Designing a minibinder against an AP2/ERF domain-containing protein

Our target is an AP2/ERF domain-containing protein, or possibly one domain of it: MVNDAYAPELLRSLFLYDPVTGRLHHIANRRRVKAGSYADSTRRADGYRQVALRLDGKQYQLKAHRVAWILAHGAIPDGLQVDHINGIRDDNRLCNLRLVTQRENDQNRRKARGYSWNKGCSKWEAYIRVNGVRHHLGLFTTEAAARDAYLKAKARYHPSTPADLLQAA

Our starting minibinder is: MKDIEIVKELVEVIRKNFKDILSIEYEEKEEYVRIFIKIEKNKDSEPAVIAITFEKLREAKENGEFKEYVKVLHNNFGFELIEQ

Co-folded model of the target and the binder:
């Protein structure tokens, strides 16, 4: 049912995606909707943008970054997720989207996903995940400063953290 | 300036920047355009598609942002630049 709402031909009939701005627009004039107006203005509580559509009399709320990917590249292969490279969930510019497997997503978290560019603040954000809990380390003007904060936090938590904290999943 | 002329300008910017372009076609509607770009590398698969409203197209021309569409085609669709 929800997979039918992500069908590429349906999405192409309803939405335009501007890969430079990352925004989705309505394709056609309809009651209360003007062609070219934004379709993705609503943000979810978790930060993702969403779009709505009707299919077979039922309303669907779709994640905008998945719709954006499909409009740019076609259907999302089974087993893959659309991921935000900089971690900013409403930044749906195509340069900020990638496909990842669950394995790749897990590996990226292990390999030092502890700092990234925060477009909204125009600063580098540093964070560290300890036992599934994300700790914010700060915003920095340079990538090097954010990386340094992450490495210092990693050294503090990893070698000196009690084993039960590191083993709690 | 008519919106179709701005579309033609963007198409020429794309054509000038990339090698191995087989075709650039566009589907014009009242409020938007879709631009379909085939290169040698994607000739047997779906073309790259740029979809843009005329309002955003006019903004891109005024703000000098046509180069941003060139960047997307290069970085995200793998189009090869002519320059060397």
């Amino acid at each position: 049912m929800v997979n039918d709402a992500y069908a590429p031909e349906l999405l192409r009939s309803l939405f335009l995606y501007d890969p430079v701005t990352g925004r989705l627009h309505h394709i056609a004039n309809r009651r209360r909707v003007k062609a070219g107006s934004y379709a993705d203005s609503t943000r979810r509580a978790d930060g993702y943008r969403q779009v709505a559509l009707r299919l077979d009399g039922k309303q669907y709320q779709l994640k905008a970054h998945r719709v954006a990917w499909i409009l740019a590249h076609g259907a999302i292969p089974d087993g893959l997720q659309v991921d935000h490279i900089n971690g900013i969930r409403d930044d749906n510019r195509l340069c900020n989207l990638r496909l990842v497997t669950q394995r790749e997503n897990d590996q990226n978290r292990r390999k030092a996903r502890g700092y990234s560019w925060n477009k909204g603040c125009s600063k580098w954000e540093a964070y560290i995940r300890v036992n599934g809990v994300r700790h914010h380390l700060g915003l920095f003007t340079t990538e090097a400063a954010a990386r340094d904060a992450y490495l210092k936090a990693k050294a503090r938590y990893h070698p000196s953290t009690p084993a039960d904290l590191l083993q709690a999943a | 300036m008519k919106d179709i002329e701005i579309v033609k300008e963007l198409v020429e910017v794309i054509r000038k920047n990339f090698k191995d372009i087989l075709s650039i076609e566009y589907e014009e509607k009242e409020e938007y355009v879709r631009i379909f770009i085939k290169i040698e590398k994607n000739k047997d698969s779906e073309p790259a598609v740029i979809a843009i409203t005329f309002e955003k197209l006019r903004e891109a021309k005024e703000n000098g942002e046509f180069k941003e569409y060139v960047k997307v085609l290069h970085n995200n669709f793998g189009f090869e630049l002519i320059e060397q």

Every structure and every effect on binding here is a computed prediction, not a measurement.

1. Replacing Arg15 with Tyr and Arg34 with Asn leaves us a weaker predicted binder. Binder Arg15, in the first helix, has no lasting contact with the target, while Arg34, on the second strand, hydrogen bonds to the backbone of target Arg12. The mutant cannot be placed reliably. Asn may be too short to make that bond, but we cannot separate the two replacements.

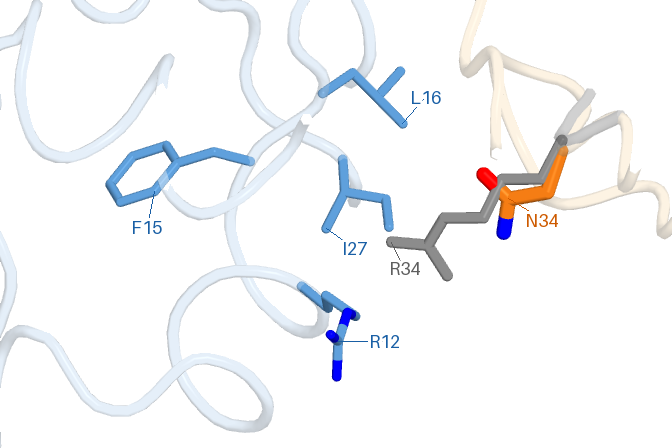
Arg34 to Asn, overlaid on the parent's pose near target Arg12, Phe15, Leu16 and Ile27, with the old side chain gray, the new one orange and target residues blue. In every panel, a dashed line is a polar contact in that particular model; the text follows the consensus of the predictions, so the two can differ.

2. Note that Tyr32 to Asp with Tyr69 to Leu is expected to weaken the complex. Binder Tyr32, on the second strand, rests against target Leu16 and Ile27. Tyr69, in the third helix, hydrogen bonds to target Asp18 and lies against it and Val20. The mutant's position is uncertain, and either replacement could be responsible: Asp brings charge to a greasy patch, and Leu has no hydroxyl to offer.

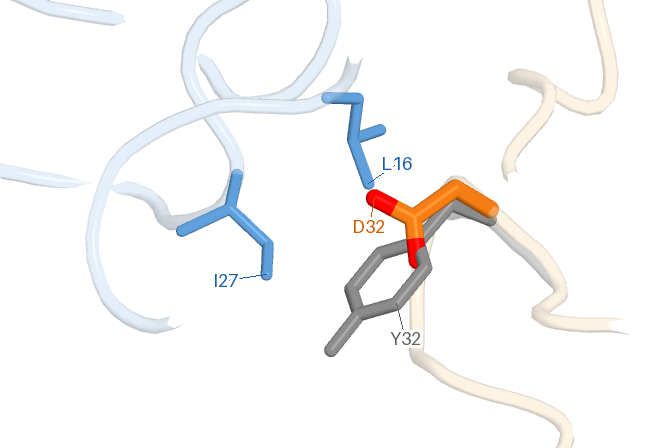
Tyr32 to Asp, overlaid on the parent's pose beside target Leu16 and Ile27.

3. With Tyr69 to Gly alone, predicted recognition of the target is poorer than in the parent sequence. Again we get no trustworthy pose. Gly removes both the ring and the hydroxyl that meet target Asp18 and Val20, and it may also loosen the helix.

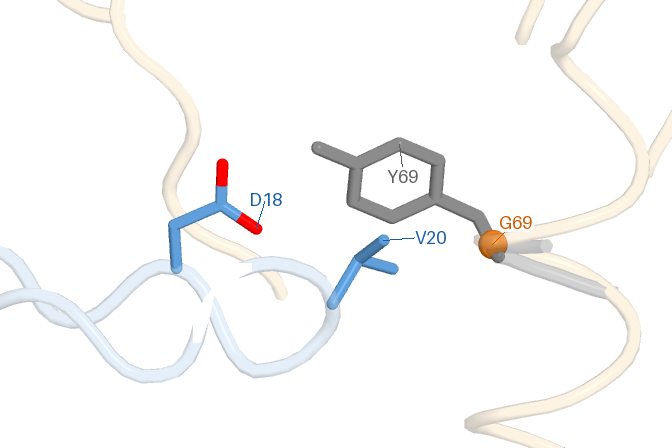
Tyr69 to Gly, overlaid on the parent's pose beside target Asp18 and Val20.

4. Here Tyr32 to His with Lys56 to His raises predicted binding greatly. Binder His32 keeps the contacts with target Leu16 and Ile27. Position 56, in the second helix, changes partners: Lys hydrogen bonds to target Tyr38, whereas His bonds to Asp18 and leans on Thr21. A compact polar ring plausibly suits that spot, though we cannot divide the credit. This mutant becomes the parent sequence.

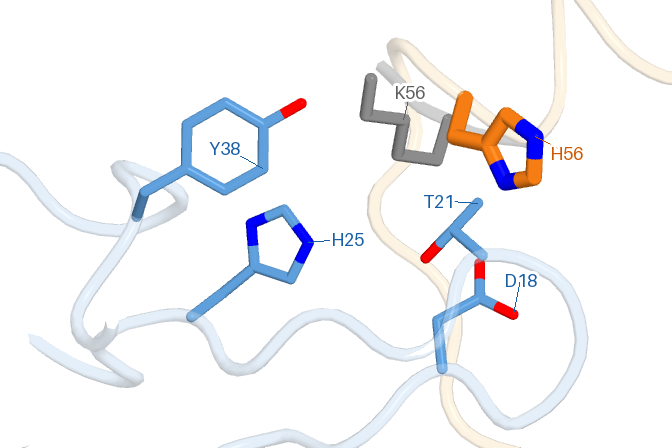
Lys56 to His, with target Asp18, Thr21, His25 and Tyr38.

5. Phe54 to Met leaves us a much stronger predicted binder. Neither side chain at this position in the second helix keeps a steady hold on the target, so contacts do not explain the gain. Perhaps flexible Met lets the binder's own fold settle better. We carry Met54 forward with both histidines.

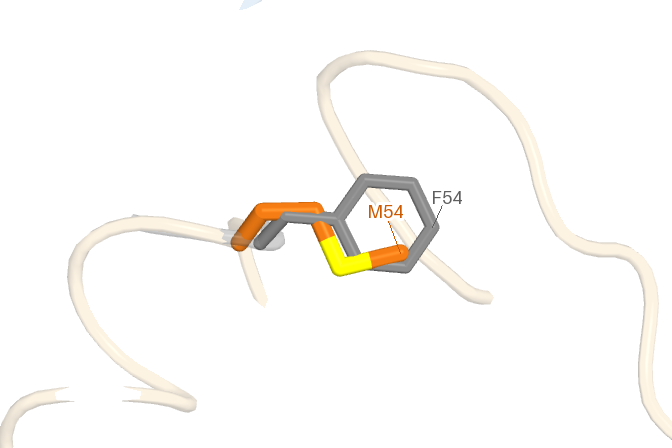
Phe54 to Met, with no target residue near enough to draw.

6. Val72 to Ala is expected to weaken the complex severely. From the third helix, binder Val72 presses against target Pro19, and with Ala the binder has no dependable placement. Trimming the side chain probably leaves a gap at this nonpolar contact.

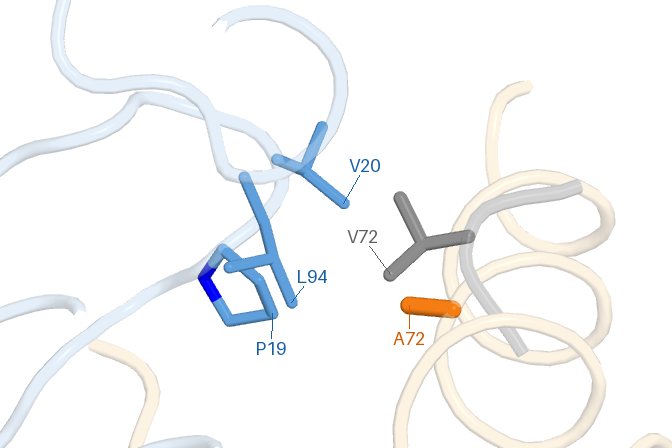
Val72 to Ala, with target Pro19, Val20 and Leu94.

7. In the mutant with Glu46 to Asp and His56 to Lys, predicted recognition is far poorer than in the parent sequence. Binder loop residue 46 only grazes target Arg12 either way. In this comparison both His56 and Lys56 touch target Thr21, and binder Arg34 even gains a hydrogen bond to the backbone of target Phe15. The contacts do not account for the loss. It fits a preference for His56, but Asp46 could contribute.

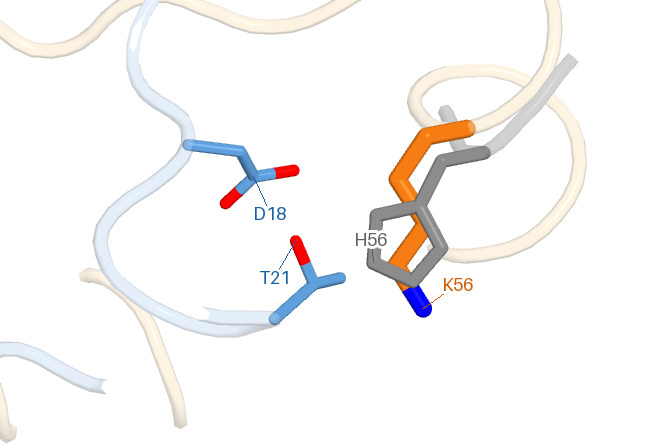
His56 to Lys, with target Asp18 and Thr21.

8. Here Val72 to Met lowers predicted binding sharply. Met is nonpolar and could in principle cover target Pro19, yet no reliable pose emerges. Since both a smaller and a longer side chain fare badly, we infer that this spot needs something close to the shape of Val.

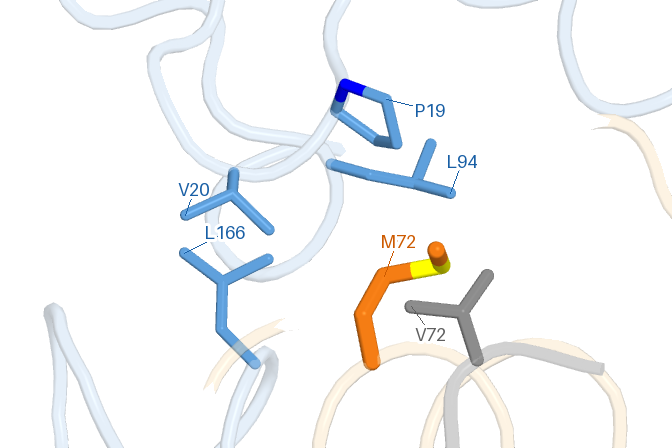
Val72 to Met, with target Pro19, Val20, Leu94 and Leu166.

9. Ile50 to Leu leaves the predicted binder about as good as before. From the binder's third strand, both side chains sit against target Pro19. This contact appears to accept different branching at the same size and greasiness. The parent sequence keeps Ile50.

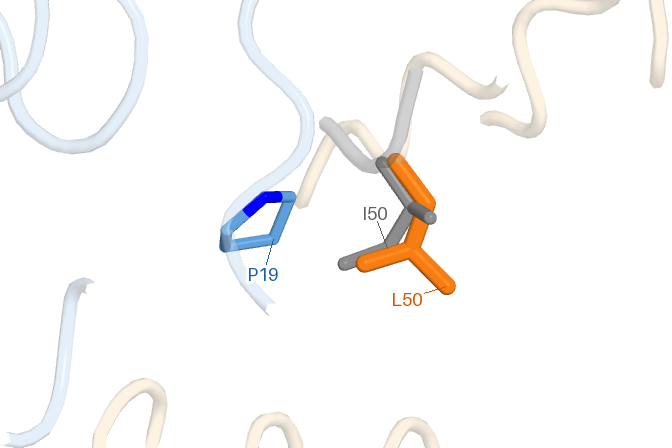
Ile50 to Leu, with target Pro19.

10. Arg34 to Tyr with Glu68 to Thr is expected to weaken the complex greatly. In the parent sequence, binder Arg34 bonds to the backbone of target Arg12 and lies along Leu16, while Glu68, in the third helix, touches target Val20. We cannot place the mutant with confidence. A rigid ring may be a poor substitute for the long, flexible Arg, but shortening residue 68 could matter too.

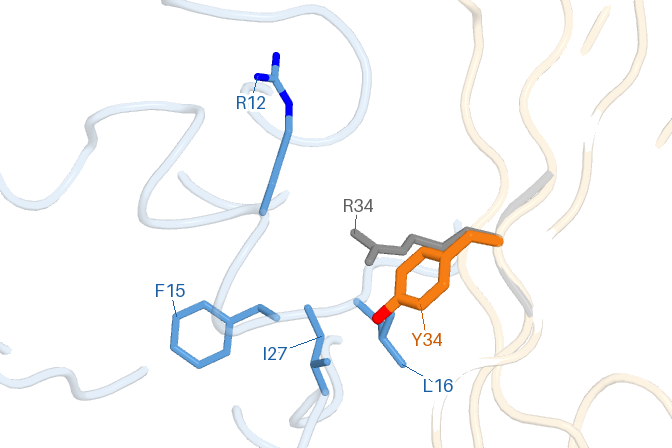
Arg34 to Tyr, overlaid on the parent's pose near target Arg12, Phe15, Leu16 and Ile27.

11. With Asn76 to His, predicted recognition is far poorer than in the parent sequence. Binder Asn76, in the third helix, touches target Leu94 and hydrogen bonds to its backbone. His loses that bond and contacts both Leu94 and Cys95. Touching more of the target need not help, and the ring may be too bulky here.

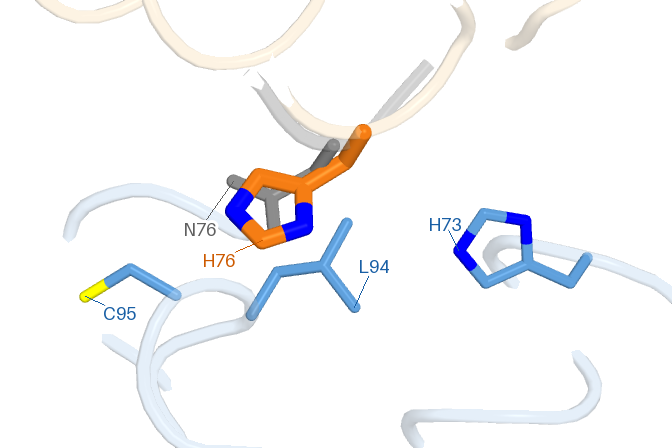
Asn76 to His, with target His73, Leu94 and Cys95.

12. Here Glu31 to Asp with Arg34 to Ile lowers predicted binding steeply. In a binder loop, the shorter Asp31 only brushes target Ala35, which Glu rests against. Ile34 keeps the contact with target Leu16, but its side chain cannot hydrogen bond to Arg12. A new backbone bond between binder Ala51 and target Tyr17 does not rescue the mutant. Every replacement of Arg34 so far accompanies a loss, although always alongside another change.

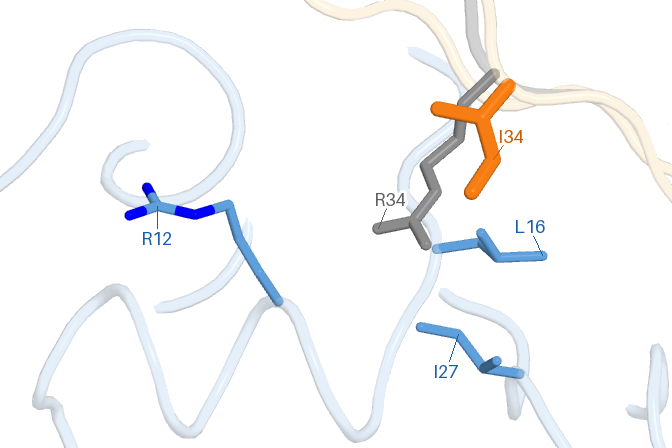
Arg34 to Ile, with target Arg12, Leu16 and Ile27.

13. Glu28 to Leu with Phe79 to Trp leaves us a much weaker predicted binder. Position 28 is on the binder's first strand and 79 is in a loop, and neither engages the target consistently, before or after. The contacts offer no explanation, though a disturbance of the binder's own fold is possible.

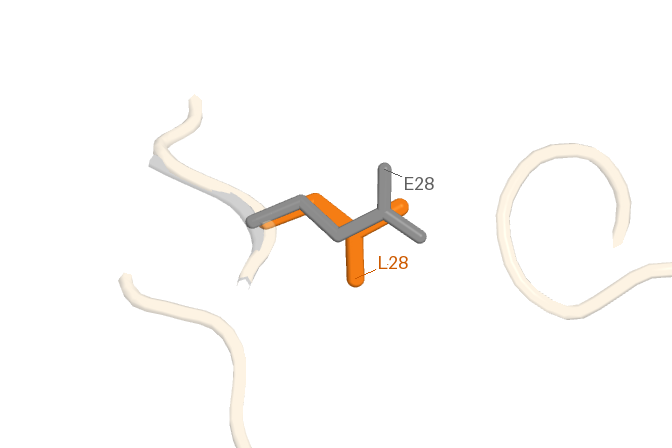
Glu28 to Leu, with no target residue near enough to draw.

14. Note that Ala51 to Gly with Asn76 to Ala is expected to strengthen the complex. On the third strand, binder Ala51 touches target Leu16, whereas Gly51 forms backbone-to-backbone hydrogen bonds with target Tyr17 and Asp18. Removing the methyl group may let the strands draw together. Binder Arg34 also gains contact with target Arg12 and a bond to the backbone of Phe15. Ala76 still touches target Leu94 without the hydrogen bond, which suggests that bulk, more than the lost bond, is the trouble with His76. Neither replacement is tested alone, and both enter the parent sequence.

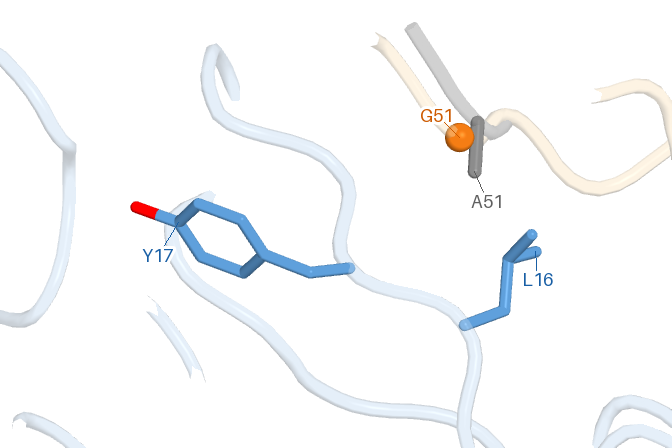
Ala51 to Gly, with target Leu16 and Tyr17.

15. With Ile52 to Gly, predicted recognition is far poorer than in the parent sequence. Either residue at this third-strand position only skims target Leu16 and Asp18. The damage shows elsewhere: binder Gly51 loses its backbone bond to target Asp18, and Arg34 loses contact with Leu16. Ile52 probably braces the strand, which consecutive glycines may leave too floppy.

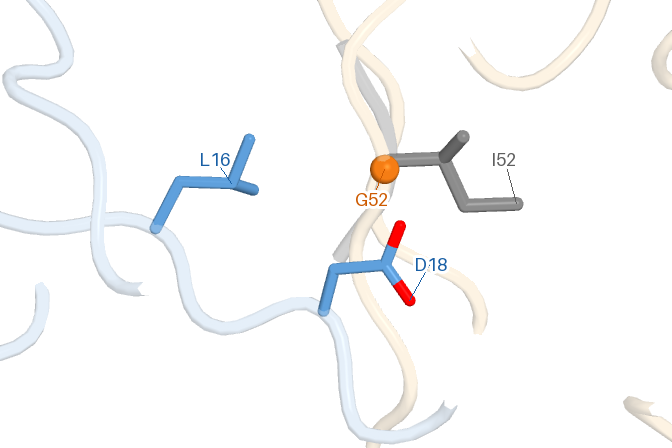
Ile52 to Gly, with target Leu16 and Asp18.

16. Here Asn17 to Glu with Ala60 to Leu keeps predicted binding roughly steady. These positions, in the binder's first and second helices, have no persistent target contact in either form. In the third helix, Leu73 picks up target Val20 and Phe77 picks up Pro19, while Glu68 and Val72 let go of those same residues. The exchanges may simply cancel, and we keep the parent sequence.

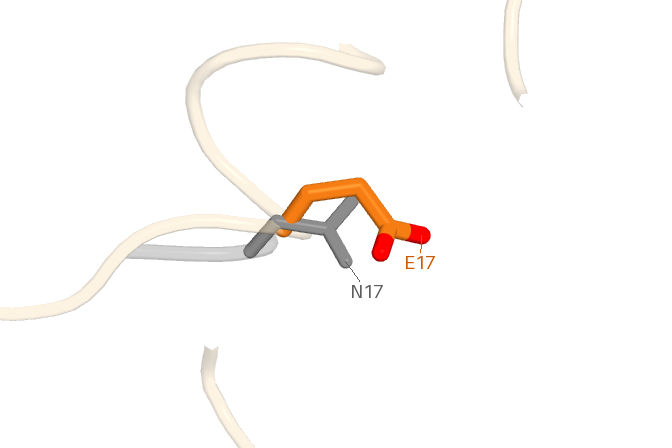
Asn17 to Glu, with no target residue near enough to draw.

Our best design is mutant 14, carrying Tyr32 to His, Ala51 to Gly, Phe54 to Met, Lys56 to His and Asn76 to Ala. Its interface is modelled confidently, and it is predicted to bind far better than the starting design.

Its sequence is: MKDIEIVKELVEVIRKNFKDILSIEYEEKEEHVRIFIKIEKNKDSEPAVIGITMEHLREAKENGEFKEYVKVLHNAFGFELIEQ

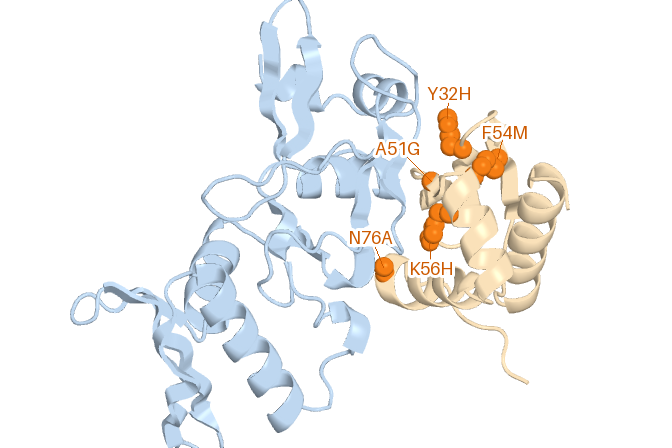
The whole final complex, with the target pale blue, the binder pale orange and side chains that differ from the start as orange spheres.

So what does this target want? The predictions favor a binder strand that pairs with its backbone, with Gly51 bonding to target Tyr17 and Asp18, Val49 bonding to target Ala72, and Ile52 apparently bracing the strand. Around target Asp18 they favor rings that can hydrogen bond, binder Tyr69 and His56. Target Pro19 and Val20 call for fitted nonpolar side chains, Val at binder position 72 and Ile or Leu at 50.

On one flank, the favored design has His32 against target Leu16 and Ile27, and a long hydrogen bond donor, Arg34, reaching the backbone of target Arg12 and Phe15. On the other, small Ala76 meets target Leu94, and aromatic Phe77 covers target Ala72, His73 and Leu94. Met54 is favored despite having no steady contact.

The predictions argue against resizing binder Val72, adding bulk at 76, or putting Gly at 52 or 69. Less certainly, since those replacements come in pairs, they discourage giving up Arg34 or His56.